Q: What surface of the target does this binder cover?

A: The target is signal peptidase I from Planococcaceae, and the site is a patch of loops with adjoining helix and strand, mixing nonpolar, polar and charged side chains. All structures and outcomes here are computed from predicted models of the interface, not measured.

Q: The target sequence is: MYDDPVKEAISWMRVIFMTVLLVVASRHFLFEPVAVHGESMMPTFEDDDKVMLVKIYTIENFDMIVFTAPNGVNFIKRVIGVPGDRISMKDDQLYVNGKPEAEPYLDKNREMAHQQGFEKLTDDFQEFIVPAESYYVLGDNRLNSMDSRVIGFISKESIIGEVKIRLSPLEHIGIVK

The starting 63-residue minibinder is: MDKLFKYFRVKRFREVLKEFAKLFRENGGSNKELFFELEEMSEDAENEEEFIELLKERIKELQ

Modelled complex:
């Protein structure tokens, strides 16, 4: 009539264990830690910072992504244009679809560039439309970034994931914007 | 590649590099090939002026 309480408890522990395994496996499949290389996102990220990628994503303007460059190295860049966007730069003013964008993530880099005597942080470029399945990306360290200004559009296929969390160094762990 | 990023701060270098990359892609070059050529030039050049001259030489070849 009644089930053996010990067998019932063991059955529940198996379900809990399998659920925990599925959750852990899903996290490993959906998230990937990677190391940042280079200075192109300074001061937002420094060389050898470790970050957590989210692999299920909708990429929006000003998201930060990691992609694999042709030399096999992972680079972090900021998305400036998504497919269909009209993008231009004039006098350090970004325009996306005709609207000026403030780019507040550049404030420290602007200050540093000004102190070093540079007139512009980002060179002007003529308006273009971002092709389908492609992204226009720039590093936050505009004067030290090899990005879409040189390598052109980044294909969706080369994108590993979106950066959400810095994992190291310990004093900088947290959600990044 | 570290040398390349260092020279990127120089406006003249950026302008020549952008022209090279544009022509390289117009001639059917892939991003993989672009990175290999830039890496080779960065190893061959001892300073930014030499790198610019290597880039200008390649631009002439592609035109």

What does editing the binder's phenylalanine 8 to proline do?

A: Phe8, in helix 1, has no assignable contacts, because the starting binder cannot be placed reliably. The variant scores about level with it and is equally unsettled, so the start remains the working design.

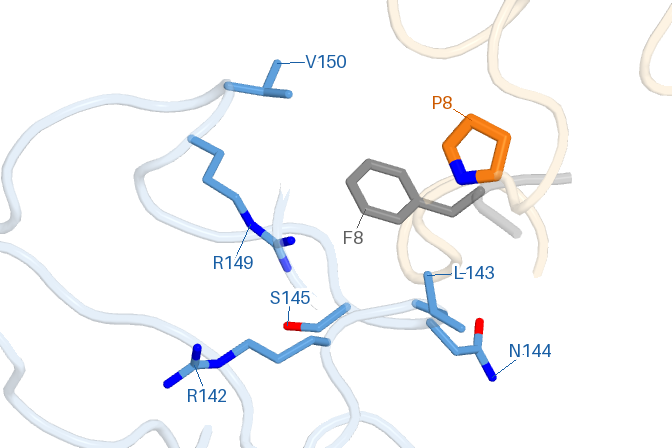
Phenylalanine 8 to proline near target Leu143 and Val150, with the old side chain gray, the new orange and target residues blue. Dashes in these pictures mark polar contacts in a single prediction; some don't hold up in repeat predictions, and the text doesn't count them.

Q: What about arginine 9 to asparagine, arginine 14 to tyrosine, lysine 18 to leucine and asparagine 31 to tyrosine?

A: These span helices 1 to 3, without known partners. The variant scores below the start, and no dependable contacts explain why.

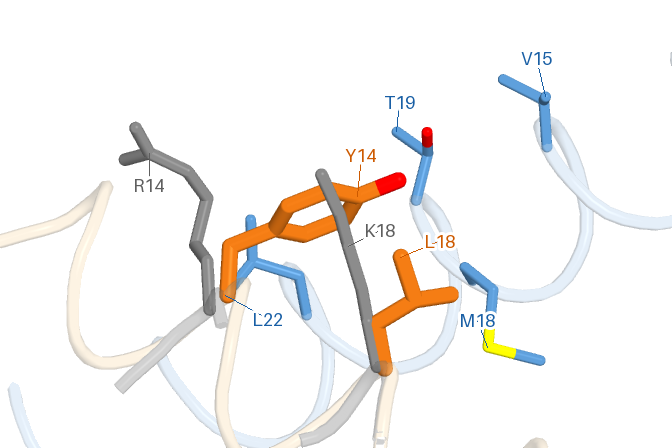
Arginine 14 to tyrosine and lysine 18 to leucine, overlaid in the variant's pose near target Met18 and Leu22.

Q: And phenylalanine 8 to glutamine, arginine 9 to alanine and phenylalanine 35 to tyrosine?

A: Phe35, in helix 3, is as unplaced as the other two. This is a poorer predicted binder, its position still too uncertain to suggest a cause.

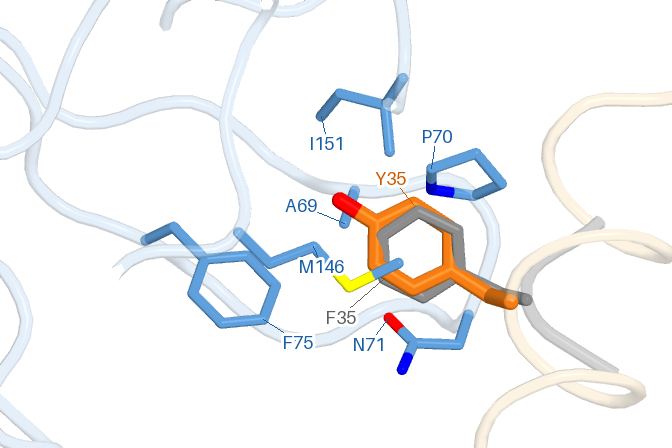
Phenylalanine 35 to tyrosine near target Pro70 and Phe75.

Q: Lysine 18 to isoleucine, alone?

A: Lys18, in helix 2, has no defined partner. The modelled interaction gets far stronger, and this becomes the working design. The binder now settles, with Ile18 against target Arg149. Replacing a positive charge near arginine with a nonpolar side chain probably helps. Leucine brings no such gain in the earlier variant, so shape or the accompanying edits may matter.

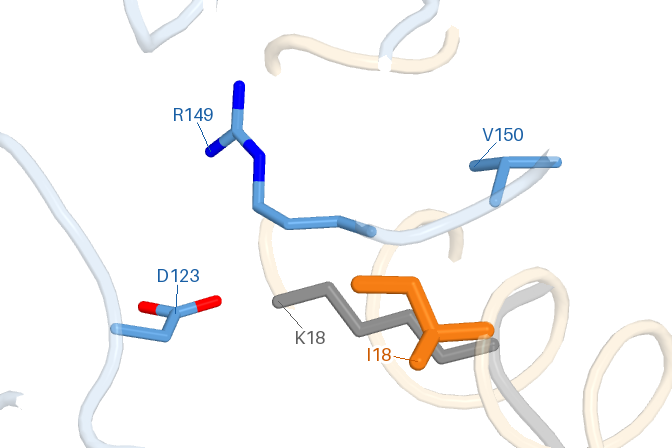
Lysine 18 to isoleucine near target Arg149 and Val150.

Q: Aspartate 2 to glutamate, phenylalanine 5 to glutamate and serine 30 to threonine?

A: Only Phe5, in helix 1, has a steady contact, with target Met146. The variant scores above the working design, and all three edits stay. Glu5 forms a salt bridge with target Lys77, lies along Asn144 to Met146, and makes backbone hydrogen bonds there. That polar fit plausibly explains the gain, though the edit is not isolated.

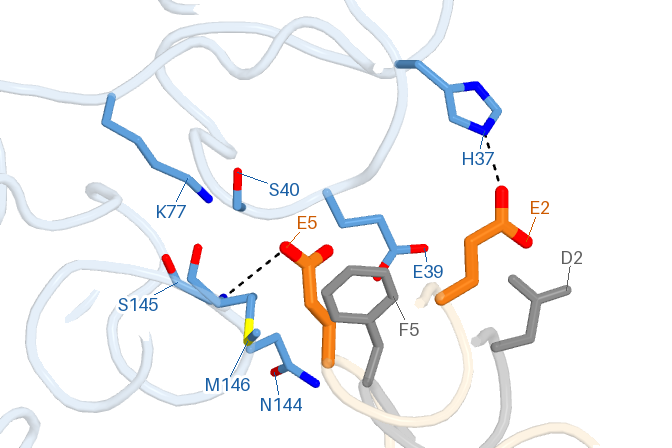
Phenylalanine 5 to glutamate and aspartate 2 to glutamate near target Lys77 and Met146.

Q: What happens with leucine 17 to isoleucine?

A: Leu17, in helix 2, rests on target Val150. The result is a far poorer predicted binder with no reliable placement. Branching nearer the backbone may fit badly in this particular design.

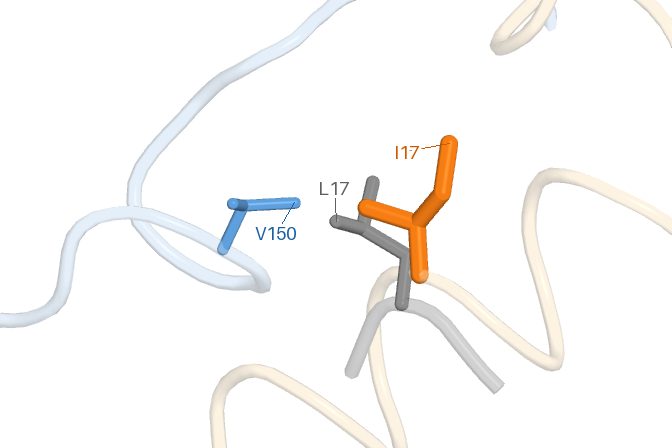
Leucine 17 to isoleucine near target Val150.

Q: And that edit with glutamate 39 to leucine and serine 42 to glutamate?

A: Leu17 meets target Val150; in helix 3, Glu39 hydrogen-bonds to target Asn71 and Ser42 has no steady partner. The modelled interaction gets much weaker. Ile17 still reaches target Val150, but Leu39 cannot make the hydrogen bond and Ile18 leaves target Arg149, losses that may contribute.

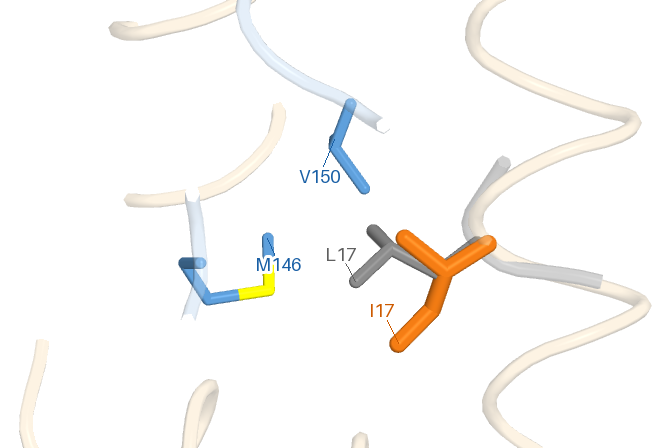
Leucine 17 to isoleucine near target Met146 and Val150.

Q: Lysine 22 to aspartate, methionine 41 to isoleucine, asparagine 47 to threonine and phenylalanine 51 to alanine?

A: None consistently touches the target. The variant is a better predicted binder and becomes the working design. The new residues also lack steady contacts, so the effect seems indirect, perhaps through helix packing. Leu17 gains target Met146 and Phe36 gains target Pro70 and Asn71, while Ile18 loosens from target Arg149.

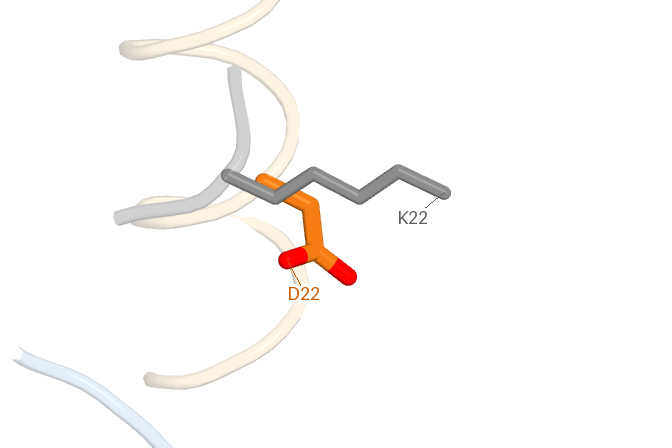
Lysine 22 to aspartate, with no target residue close enough to draw.

Q: How about arginine 9 to isoleucine, arginine 14 to leucine and phenylalanine 35 to leucine?

A: Arg9 hydrogen-bonds to target Gln116 and Asn144 and lies against Phe118 and Leu143. Arg14 pairs with target Asp123, and Phe35 nestles among target Ala69, Pro70, Asn71 and Phe75. The variant scores far below the working design and loses its defined position, probably because leucine and isoleucine replace neither the polar bonds nor the broad ring.

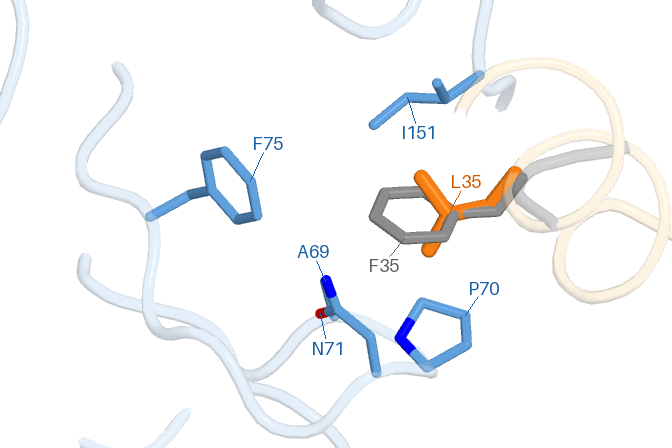
Phenylalanine 35 to leucine, overlaid on the earlier pose near target Pro70 and Phe75.

Q: Phenylalanine 8 to valine, arginine 9 to lysine, leucine 17 to methionine and isoleucine 18 to leucine?

A: Phe8 covers target Leu143, Arg149 and Val150, next to Arg9's network. Leu17 meets target Met146 and Val150, and Ile18 grazes that patch. Predicted binding is much weaker, with no trustworthy placement. Preserving charge and nonpolar character is apparently not enough.

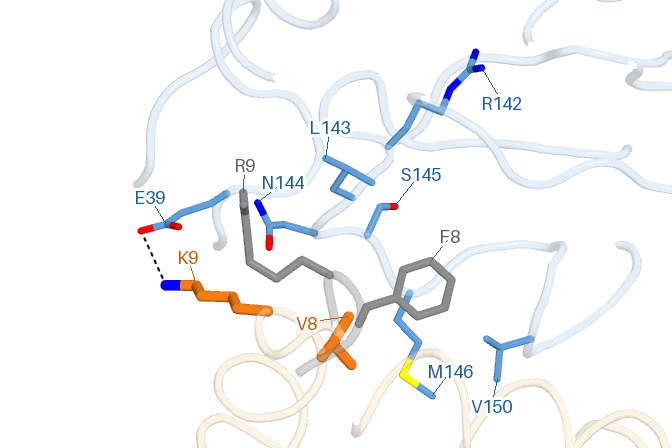
Phenylalanine 8 to valine and arginine 9 to lysine near target Leu143 and Asn144.

Q: Lysine 6 to valine, leucine 34 to valine and leucine 38 to glycine?

A: Lys6 only brushes target Asn144, and both leucines lightly touch target Val150 and Ile151. This variant scores far below the working design and cannot be placed with confidence. Valine and glycine favor helices less, so the fold may suffer.

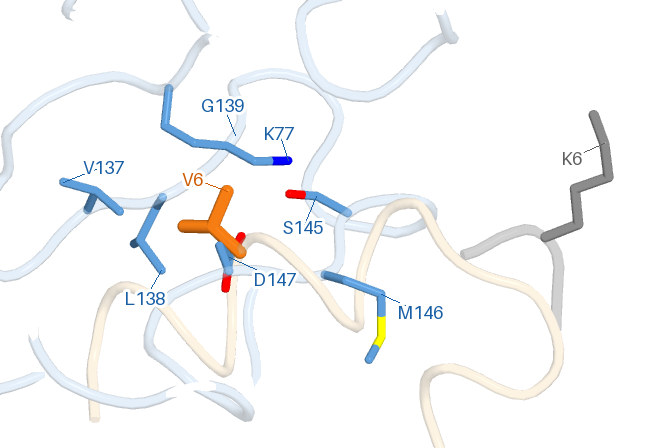
Lysine 6 to valine, overlaid on the earlier pose near target Lys77 and Ser145.

Q: What of phenylalanine 8 to tyrosine, leucine 17 to phenylalanine, phenylalanine 35 to leucine and leucine 38 to tyrosine?

A: Phe8, Leu17 and, marginally, Leu38 gather around target Val150, while Phe35 sits by target Pro70. The modelled interaction gets far weaker and the pose becomes uncertain. Three larger side chains may crowd one patch while Leu35 underfills the other.

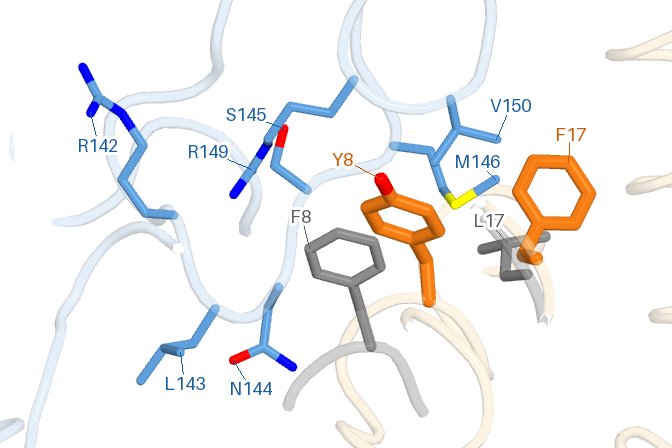
Phenylalanine 8 to tyrosine and leucine 17 to phenylalanine, overlaid on the earlier pose near target Met146 and Val150.

Q: Phenylalanine 8 to glutamine, alanine 21 to glycine and lysine 32 to glutamate?

A: Phe8 and Ala21 share target Val150, and Lys32 leans on target Pro70. This is a much poorer predicted binder. It shifts, Gln8 finds no steady partner, and Glu5 loses its bridge to target Lys77. Reduced nonpolar packing may let it slide.

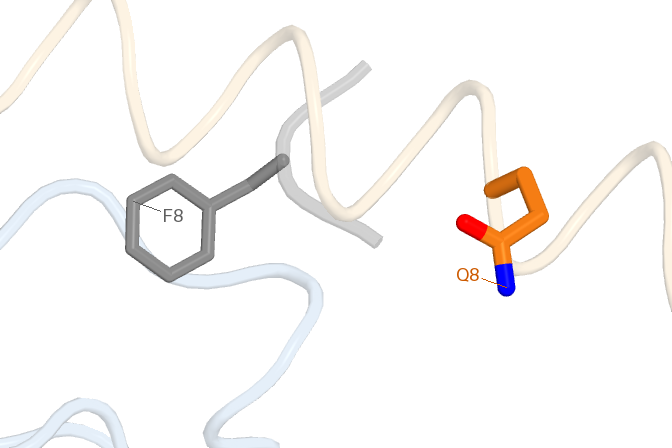
Phenylalanine 8 to glutamine, overlaid in the variant's pose, with no target residue close enough to draw.

Q: Leucine 17 to isoleucine, asparagine 31 to isoleucine and serine 42 to glutamate?

A: Leu17 contacts target Met146 and Val150, Asn31 skims target Ile151 to Phe153, and Ser42 has no steady partner. The variant scores above the working design and replaces it. Ile17 keeps both contacts and Ile31 meets target Pro70. Binder Lys11, Ile18 and Phe35 gain target Asp123, Arg149 and Ile151 respectively. Nonpolar Ile31 may help, but the background has also changed since Ile17 fared badly, so credit is uncertain.

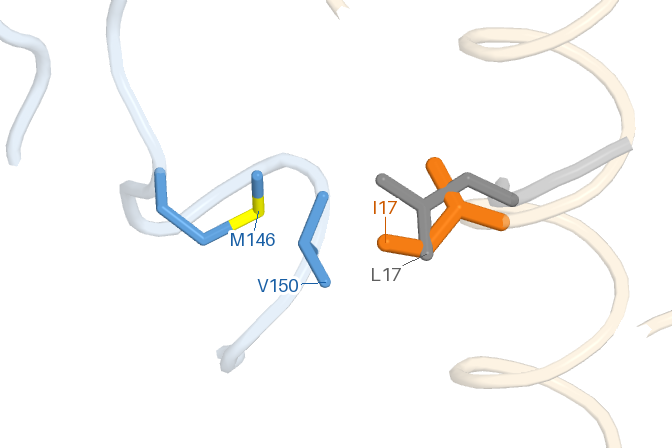
Leucine 17 to isoleucine beside target Met146 and Val150.

Q: Lysine 6 to leucine, arginine 9 to threonine and isoleucine 17 to methionine?

A: Lys6 grazes target Asn144, Arg9 bonds to target Gln116, and Ile17 covers target Met146 and Val150. The modelled interaction gets much weaker. Leu6 and Met17 keep those contacts, but the shorter Thr9 bonds to target Leu143 and Asn144 without reaching Gln116, and Lys11 loses its salt bridge. Both losses may matter.

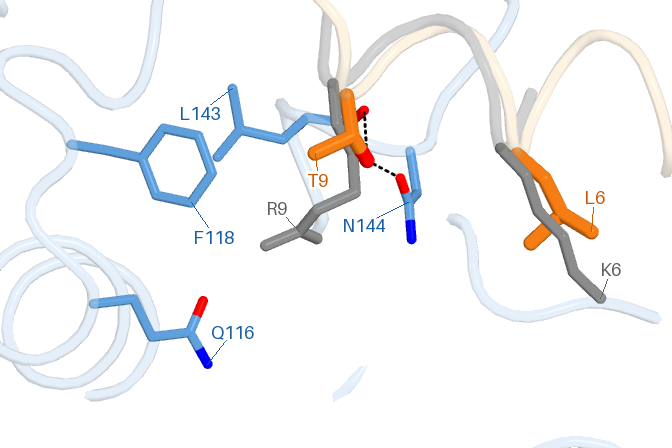
Arginine 9 to threonine and lysine 6 to leucine near target Gln116 and Asn144.

Q: Leucine 4 to alanine, arginine 9 to asparagine and isoleucine 18 to threonine?

A: Leu4 brushes target Met146, Arg9 reaches target Gln116, and Ile18 rests on target Arg149. The variant scores far below the working design. Ala4 sits against target Met146, but Asn9 misses target Gln116, Thr18 makes only glancing contact, and Lys11's bridge again disappears. Lost reach and packing are likely causes.

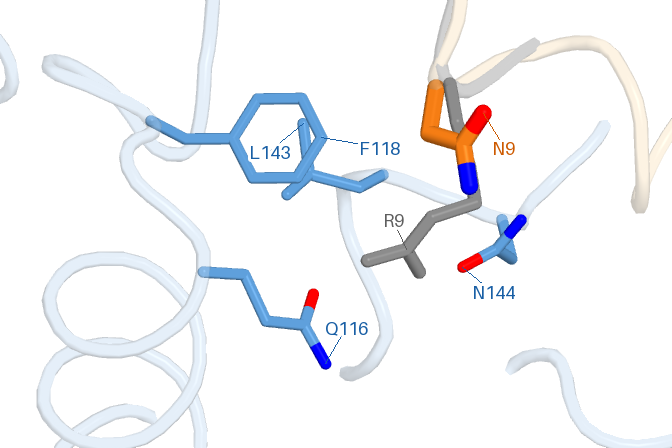
Arginine 9 to asparagine near target Gln116 and Phe118.

Q: Which design is best overall?

A: The working design that gains Ile17, Ile31 and Glu42 is a far better predicted binder than the start, with a confidently modelled interface. It also carries Glu2, Glu5, Ile18, Asp22, Thr30, Ile41, Thr47 and Ala51.

Its sequence is: MEKLEKYFRVKRFREVIIEFADLFRENGGTIKELFFELEEIEEDAETEEEAIELLKERIKELQ

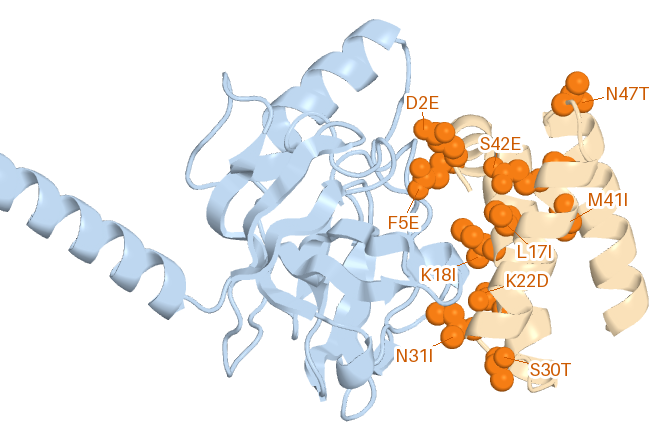
The final complex, with the target pale blue, the binder pale orange and side chains that differ from the start as orange spheres.

Q: What does this target want from a binder?

A: The predictions favor closely fitting nonpolar side chains on two patches. Binder Phe8, Ile17, Ile18 and Ala21 cover target Leu143, Met146, Arg149 and Val150, with Ile18 the only gain traced to a single edit. Binder Ile31 and aromatic Phe35 cover the region around target Pro70.

Around these, they favor polar partners: binder Glu5 for target Lys77, basic Lys11 and Arg14 for target Asp123, long Arg9 for target Gln116, and Glu39 for target Asn71.

They disfavor lysine at binder position 18, replacing Arg9, shrinking Phe8 or Phe35, crowding target Val150, and putting glycine in the helices. Most of these warnings rest on combined edits, and position 17 shows that one edit can fare differently as the surrounding sequence changes.